A minibinder against a Caulobacter tail assembly chaperone

The binder covered a largely helical surface of a tail assembly chaperone from Caulobacter, where exposed hydrophobic side chains lay among charged ones, with a long loop to one side. Nothing was measured at the bench: all structures and outcomes described here were computed predictions.

Target sequence: MTKNMLDRDPSFYDEVAASDKPYQLAILNADGTEDGLVLDILGSQSEVVQMEVNRLVNDRRKRKAQAAAVAKGEPLDFTPVEDDISFGHRLTAVRVVGWNLKAPFSAEAAYRLVSRSARISEQVTAASNDLGNFTSASSES

Starting binder, 88 residues: SYEKLIEEYYIKGDISKLSKVQKEYAEALYKAYKSYGGDEKYAKKLEKVYDKMKEVYEKNKNKPDDIAQIMLKDYIDEGKLILEKIKQ

Computed backbone of the complex, before any changes:
Amino acid sequence: MTKNMLDRDPSFYDEVAASDKPYQLAILNADGTEDGLVLDILGSQSEVVQMEVNRLVNDRRKRKAQAAAVAKGEPLDFTPVEDDISFGHRLTAVRVVGWNLKAPFSAEAAYRLVSRSARISEQVTAASNDLGNFTSASSES
Amino acid sequence: SYEKLIEEYYIKGDISKLSKVQKEYAEALYKAYKSYGGDEKYAKKLEKVYDKMKEVYEKNKNKPDDIAQIMLKDYIDEGKLILEKIKQ
């Protein structure tokens, strides 16, 4: 039985590379209208995002292991609640690589923005996880 | 078995099933600890980890994302670390 052959280069399916290309996310108000803020977002499969996520995860893992090693039989709070919140916001913030604000962009400024606005943070996460925002099949044109 | 399923769903990108399996794994770890009748102070720590996982799962079960998966995995790893201390 002869299978159907598709005339495509394997790179057509390189979603890591697609996710490295910033998507222009127009932030919405609660009523669904555009706020005017535009964020440059990388996809969750991006090599850049994965590298930053891995660094954050490994740093947190190291801190927990060190805390456990020095506990000397007494239980410690390995993950204080405020560290969990900060960790989550940093995981979101690494996806933001630019914006249309006049204020200078920086990674720390992006972290501050997402940490102070759940509305923006949720939209960033949703956009980063939507592969359709990054693939050529969903061209914006 | 759980770790194998977690790896499978991670590769497939099935965030919803990954979130559910990670929650089930955390519940299994907690039950295993309780069956050993372990030290109450470590029991309190493991229960706190389980509560954090429940919160993340419940908030994200209808729209799961990769951050929720990372947080759930982080809590599973913390629970495993607590269990390692109990075995000592």

At the start, the binder's fourth helix supplied most of the interface. Its Ile67, Ile70 and Met71 covered the patch around target Phe87 and Leu91, while its Asp74 and Glu78 met a basic region formed by target Arg60 and Lys64. Each mutant was built on the baseline, the best design up to that point, and compared with it.

The first mutant, Ile67→Asp/Glu78→Lys, scored far below the starting design, and no reliable complex emerged. Ile67 had rested against target Leu91, Thr92, Arg95 and Thr125, and Glu78 had formed a salt bridge with target Lys64. Burying a carboxylate and setting lysine against lysine could both be costly, but their effects could not be separated.

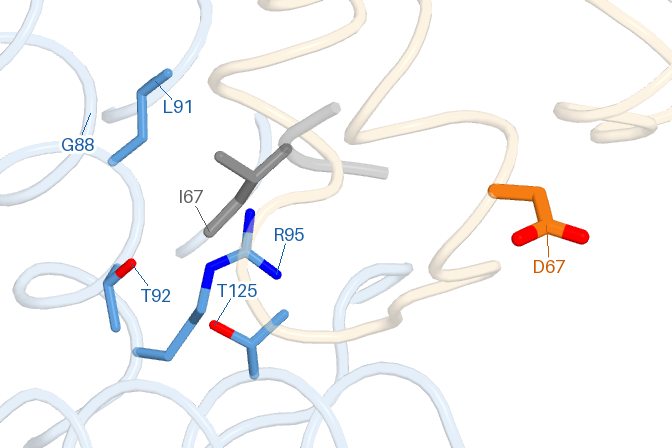
Ile67→Asp laid onto the earlier pose, with the old side chain gray, the new one orange, and target residues including Leu91, Thr92 and Arg95 blue. Only one of the repeated predictions is pictured each time, with dashes for its possible hydrogen bonds; the description keeps to bonds found in a majority of the models.

With Asp66→Glu, predicted affinity fell sharply. From the loop before the fourth helix, Asp66 had paired with target Arg95 and hydrogen-bonded to target Asn129. The mutant could not be placed with confidence although it kept the charge, which suggested that this arrangement had little room for an extra methylene.

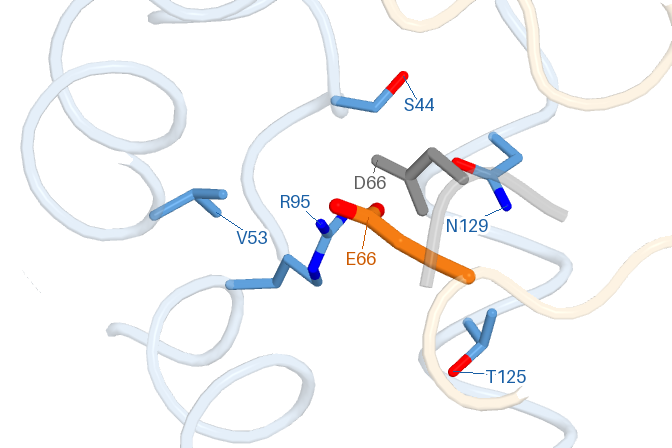
Asp66→Glu with target Arg95, Thr125 and Asn129.

Asp65→Asn was predicted to improve binding and became the baseline. The amide lay against target Thr125 and Asn129 as the acid had, and binder Met71 gained a contact with target Gly88. A neutral group of the same size was probably easier to withdraw from water.

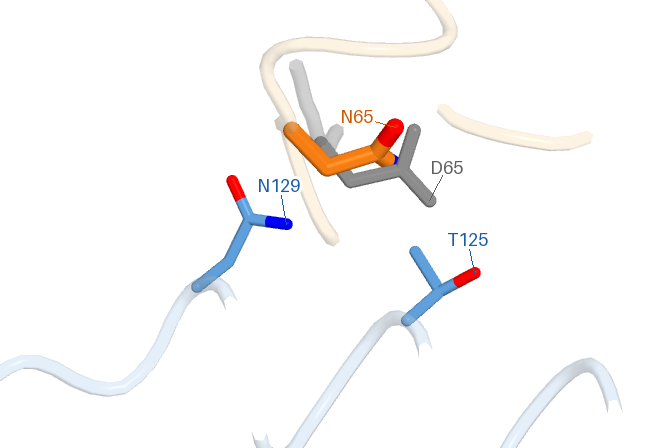
Asp65→Asn beside target Thr125 and Asn129.

The modelled interface deteriorated badly with Lys20→Pro, leaving no dependable pose. Lys20 had made no consistent contact with the target, so the likelier cause was within the binder: proline lacks a backbone amide hydrogen and may have disturbed the second helix.

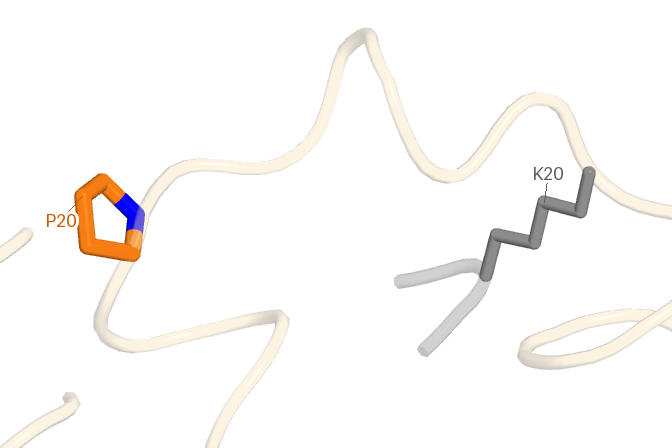
Lys20→Pro laid onto the earlier pose, with no target residue near enough to draw.

Asn65→Ser/Gln88→Asp scored below the baseline. The shorter serine only grazed target Thr125 and Asn129, and a new salt bridge between binder Lys45 and target Asp77 did not compensate. Binder residue 88 had no lasting contact in either form, so looser packing at 65 was the more plausible cause, though it was not tested alone.

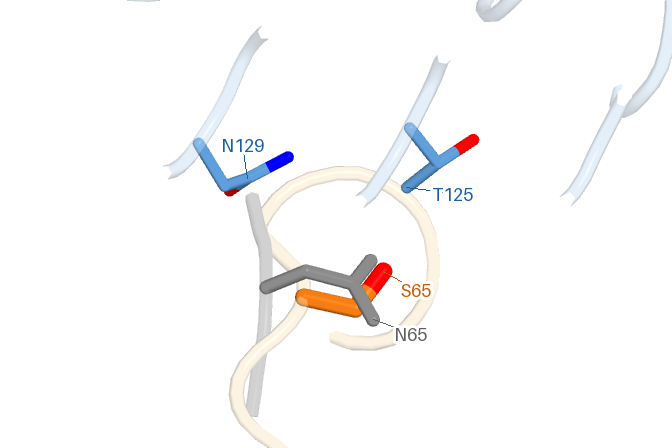
Asn65→Ser beside target Thr125 and Asn129.

Asp66→Glu, now made on the Asn65 baseline, was again predicted to impair binding severely. Aspartate had still been holding target Arg95 and Asn129, and glutamate again gave no trustworthy complex. Neutralizing the neighbour had apparently made the longer side chain no easier to fit.

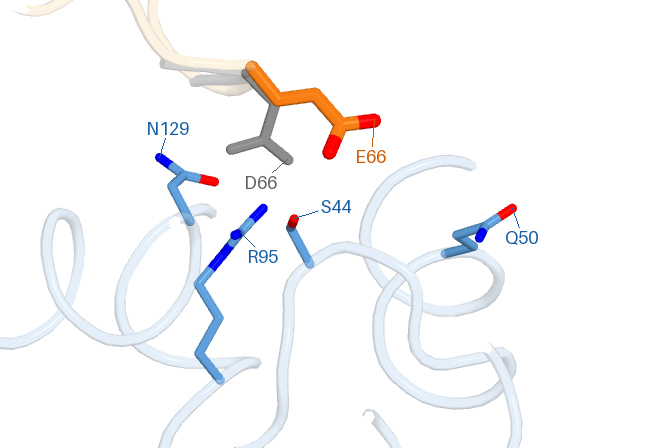
Asp66→Glu with target Ser44, Gln50, Arg95 and Asn129.

Lys52→Asp/Asp74→Thr brought a large fall in predicted affinity, and the binder's placement became uncertain. Lys52 had paired with target Asp84, and Asp74 with target Arg60 and Lys64. One mutation would put acid against acid and the other would deprive the basic residues of a partner; either might have sufficed.

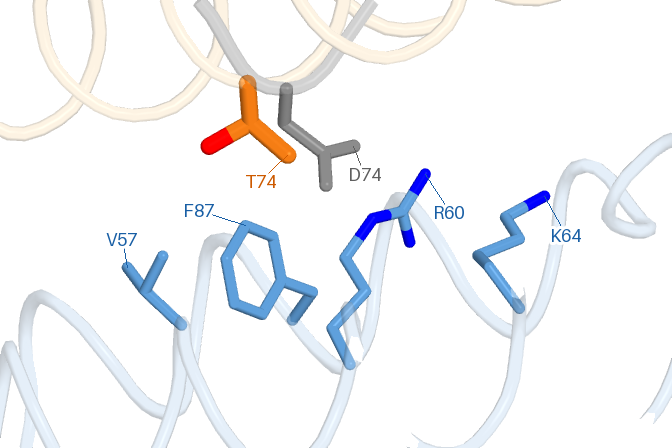
Asp74→Thr with target Val57, Arg60, Lys64 and Phe87.

Asn65→Leu/Ile70→Trp scored far below the baseline and yielded no convincing pose. Ile70 had fitted against target Phe87 and Leu91, where an indole may have been too bulky. Leucine also removed the polar amide beside target Thr125 and Asn129, so the loss could not be assigned to tryptophan alone.

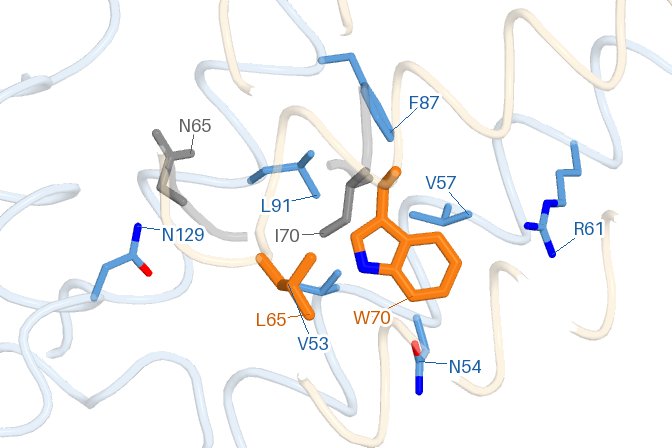
Asn65→Leu/Ile70→Trp among target residues including Val53, Phe87, Leu91 and Asn129.

Asn65→Phe was predicted to impair binding greatly, with no well-defined complex. An aromatic ring seemed poorly suited to the polar site by target Thr125 and Asn129, which had accommodated the compact asparagine.

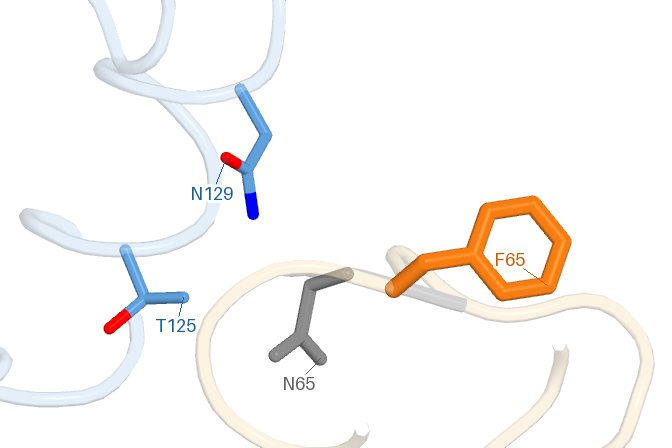
Asn65→Phe beside target Thr125 and Asn129.

Predicted affinity fell steeply with Met71→Ser, and the binder could not be reliably positioned. Methionine had reached target Gly88, where the absence of a side chain leaves room on the helix surface. A short, polar serine presumably left that space unfilled.

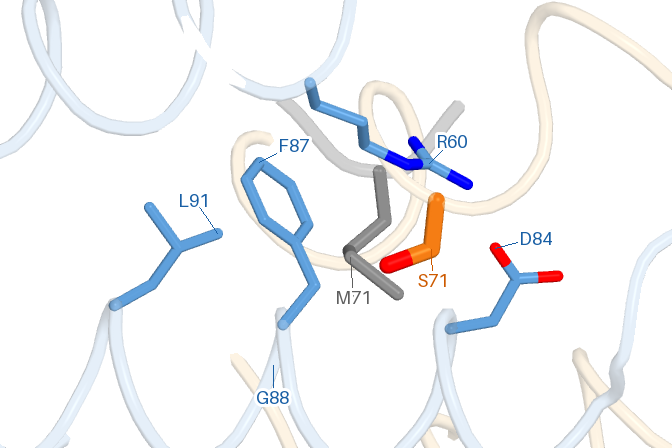
Met71→Ser with target Asp84, Phe87, Gly88 and Leu91.

Asp39→Ile also scored far lower, without a credible pose. Asp39 had only brushed target Pro75, so the contacts did not explain the loss. The binder loop carrying it may have needed a conformation that suits aspartate better than a branched hydrophobic residue.

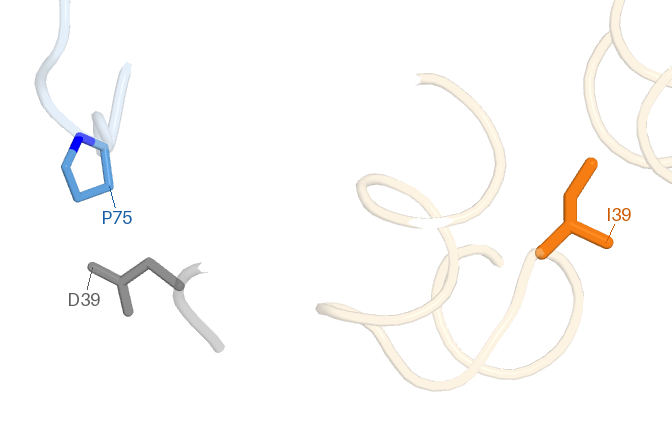
Asp39→Ile laid onto the earlier pose, near target Pro75.

With Lys45→Leu the modelled interface improved, and the mutation was carried forward. Lys45, in the third helix, had lain against target Pro75 and Leu76 and hydrogen-bonded to the Leu76 backbone. Leucine made no persistent contact, and the binder shifted. Lys23 and Ala26 of its second helix now met target Phe78, and Lys23 formed a salt bridge with target Asp84. In exchange, binder Asn65 left target Thr125 and Asn129, and binder Asp66 lost its bridge to target Arg95. The gain therefore seemed indirect, perhaps because releasing the lysine's hold on the target loop allowed a better seating.

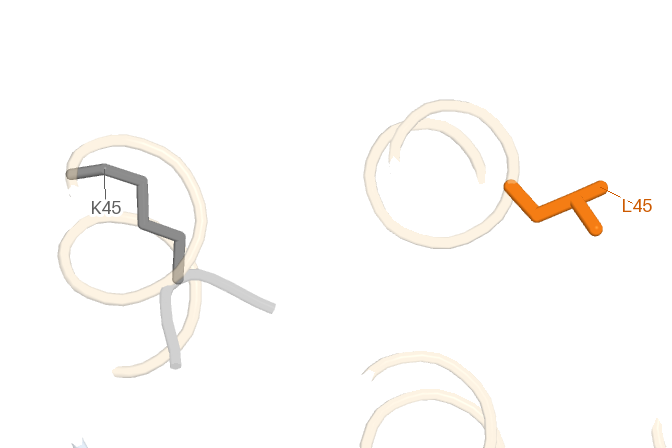
Lys45→Leu with the old binder laid onto the new pose and no target residue near enough to draw.

Predicted affinity rose with Ala28→Ser/Gly79→Ile, and both mutations joined the baseline. Binder residue 28 had no regular contact before or after. Gly79 had offered the target nothing, whereas isoleucine pressed against target Phe78. Meanwhile binder Leu81 and Ile82 lost touch with target Leu76, and binder Lys23 approached the like-charged target Arg60. Better burial of the aromatic ring plausibly outweighed these costs, although a contribution from Ser28 could not be excluded.

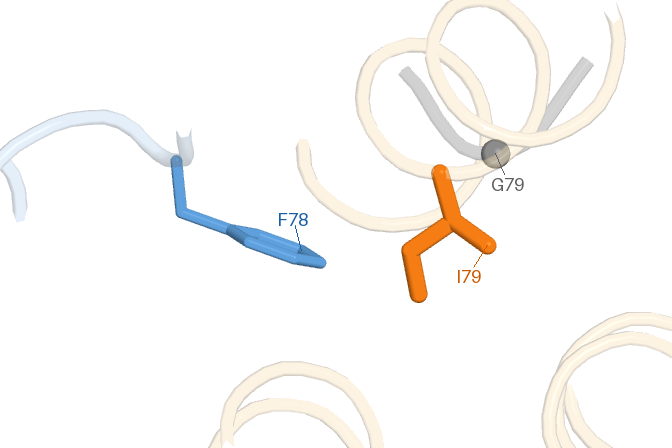
Gly79→Ile beside target Phe78.

Asp74→Asn scored below this baseline. Aspartate had formed salt bridges with target Arg60 and Lys64, whereas asparagine made only glancing contact with target Arg60 and Phe87. Since the shapes are so similar, the negative charge appeared to be worth keeping, even with target Asp84 nearby.

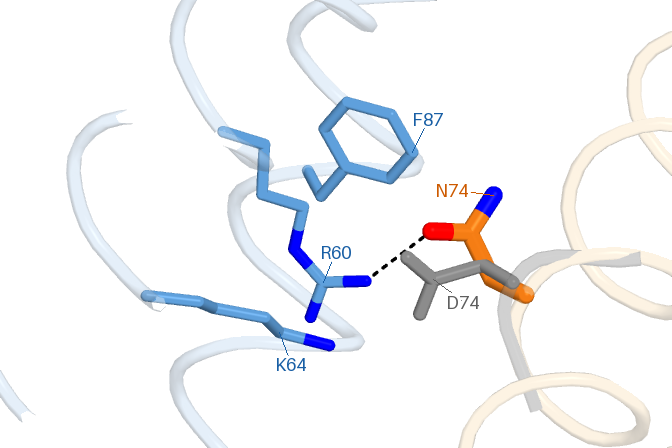
Asp74→Asn with target Arg60, Lys64 and Phe87.

Asn65→Tyr/Lys85→Arg made the modelled interface deteriorate greatly. In the baseline, Asn65 had nestled against target Val49, Gln50 and Val53, with hydrogen bonds to Gln50, to the Ser44 backbone and, through its own backbone, to Arg95. Tyrosine lay instead on target Thr125, Ala126 and Asn129, while binder residue 85 moved from the edge of target Leu76 onto Ala68. The binder shifted toward something like its original seating, and its Lys23 lost target Phe78 and Asp84. Tyrosine may have been too large for the asparagine's site, though the arginine could have contributed.

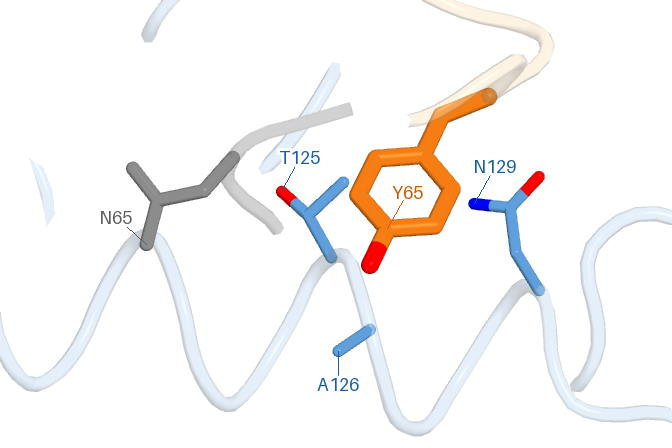
Asn65→Tyr with the old binder laid onto the new pose, beside target Thr125, Ala126 and Asn129.

Asp74→Lys was predicted to impair binding severely, and no reliable pose was found. It put a positive charge where aspartate had bridged target Arg60 and Lys64. Repulsion would explain why reversing the charge cost more than removing it with asparagine.

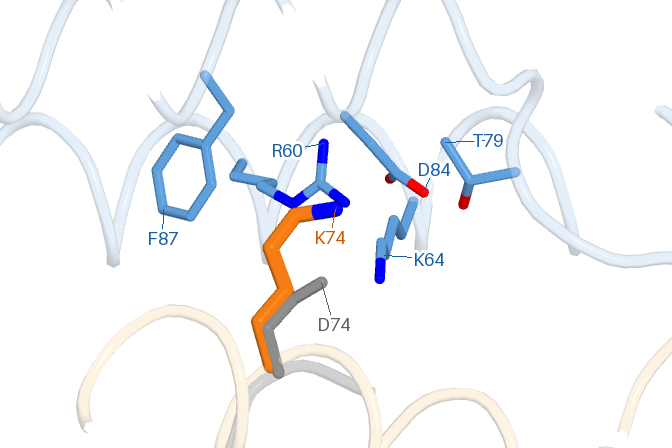
Asp74→Lys laid onto the earlier pose, with target Arg60, Lys64, Asp84 and Phe87.

The best design overall carried Ala28→Ser/Lys45→Leu/Asp65→Asn/Gly79→Ile. It scored far above the start, and its interface was predicted with confidence.

Final sequence: SYEKLIEEYYIKGDISKLSKVQKEYAESLYKAYKSYGGDEKYAKLLEKVYDKMKEVYEKNKNKPNDIAQIMLKDYIDEIKLILEKIKQ

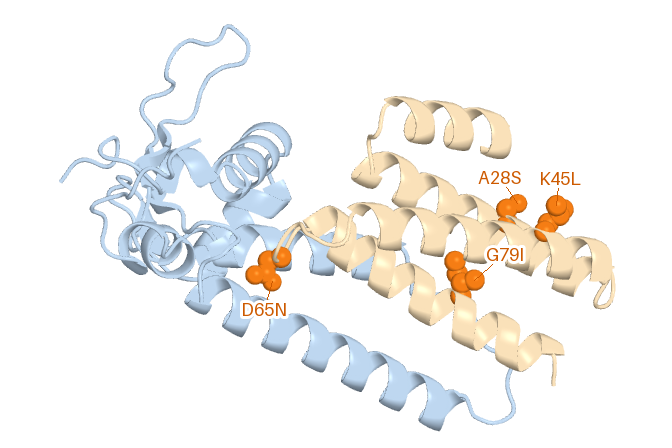
The final complex, with the target pale blue, the binder pale orange, and side chains that differ from the start as orange spheres.

For this target, the predictions favored hydrophobic cover in two places. Binder Ile67, Ile70 and Met71 lay over the patch around target Phe87, Gly88 and Leu91, with a long nonpolar side chain preferred to serine at 71. Binder Ile79 and Ile82 joined Lys23, Ala26, Glu27 and Tyr30 around target Phe78, in a seating that appeared once leucine replaced lysine at binder position 45. Complementary charges accompanied this packing: an acid at binder position 74 for target Arg60 and Lys64 and, on less direct evidence, binder Glu78 for target Lys64 and binder Lys23 for target Asp84. At binder position 65, a compact neutral amide fared best.

The changes to avoid in the binder, by the same predictions, were removing or reversing the charge at 74, placing a bulky residue at 65, and putting small polar or charged residues on the hydrophobic face. Glutamate at 66 was disfavored in the original seating, as were proline at 20 and isoleucine at 39, so even positions with little target contact were not free to vary.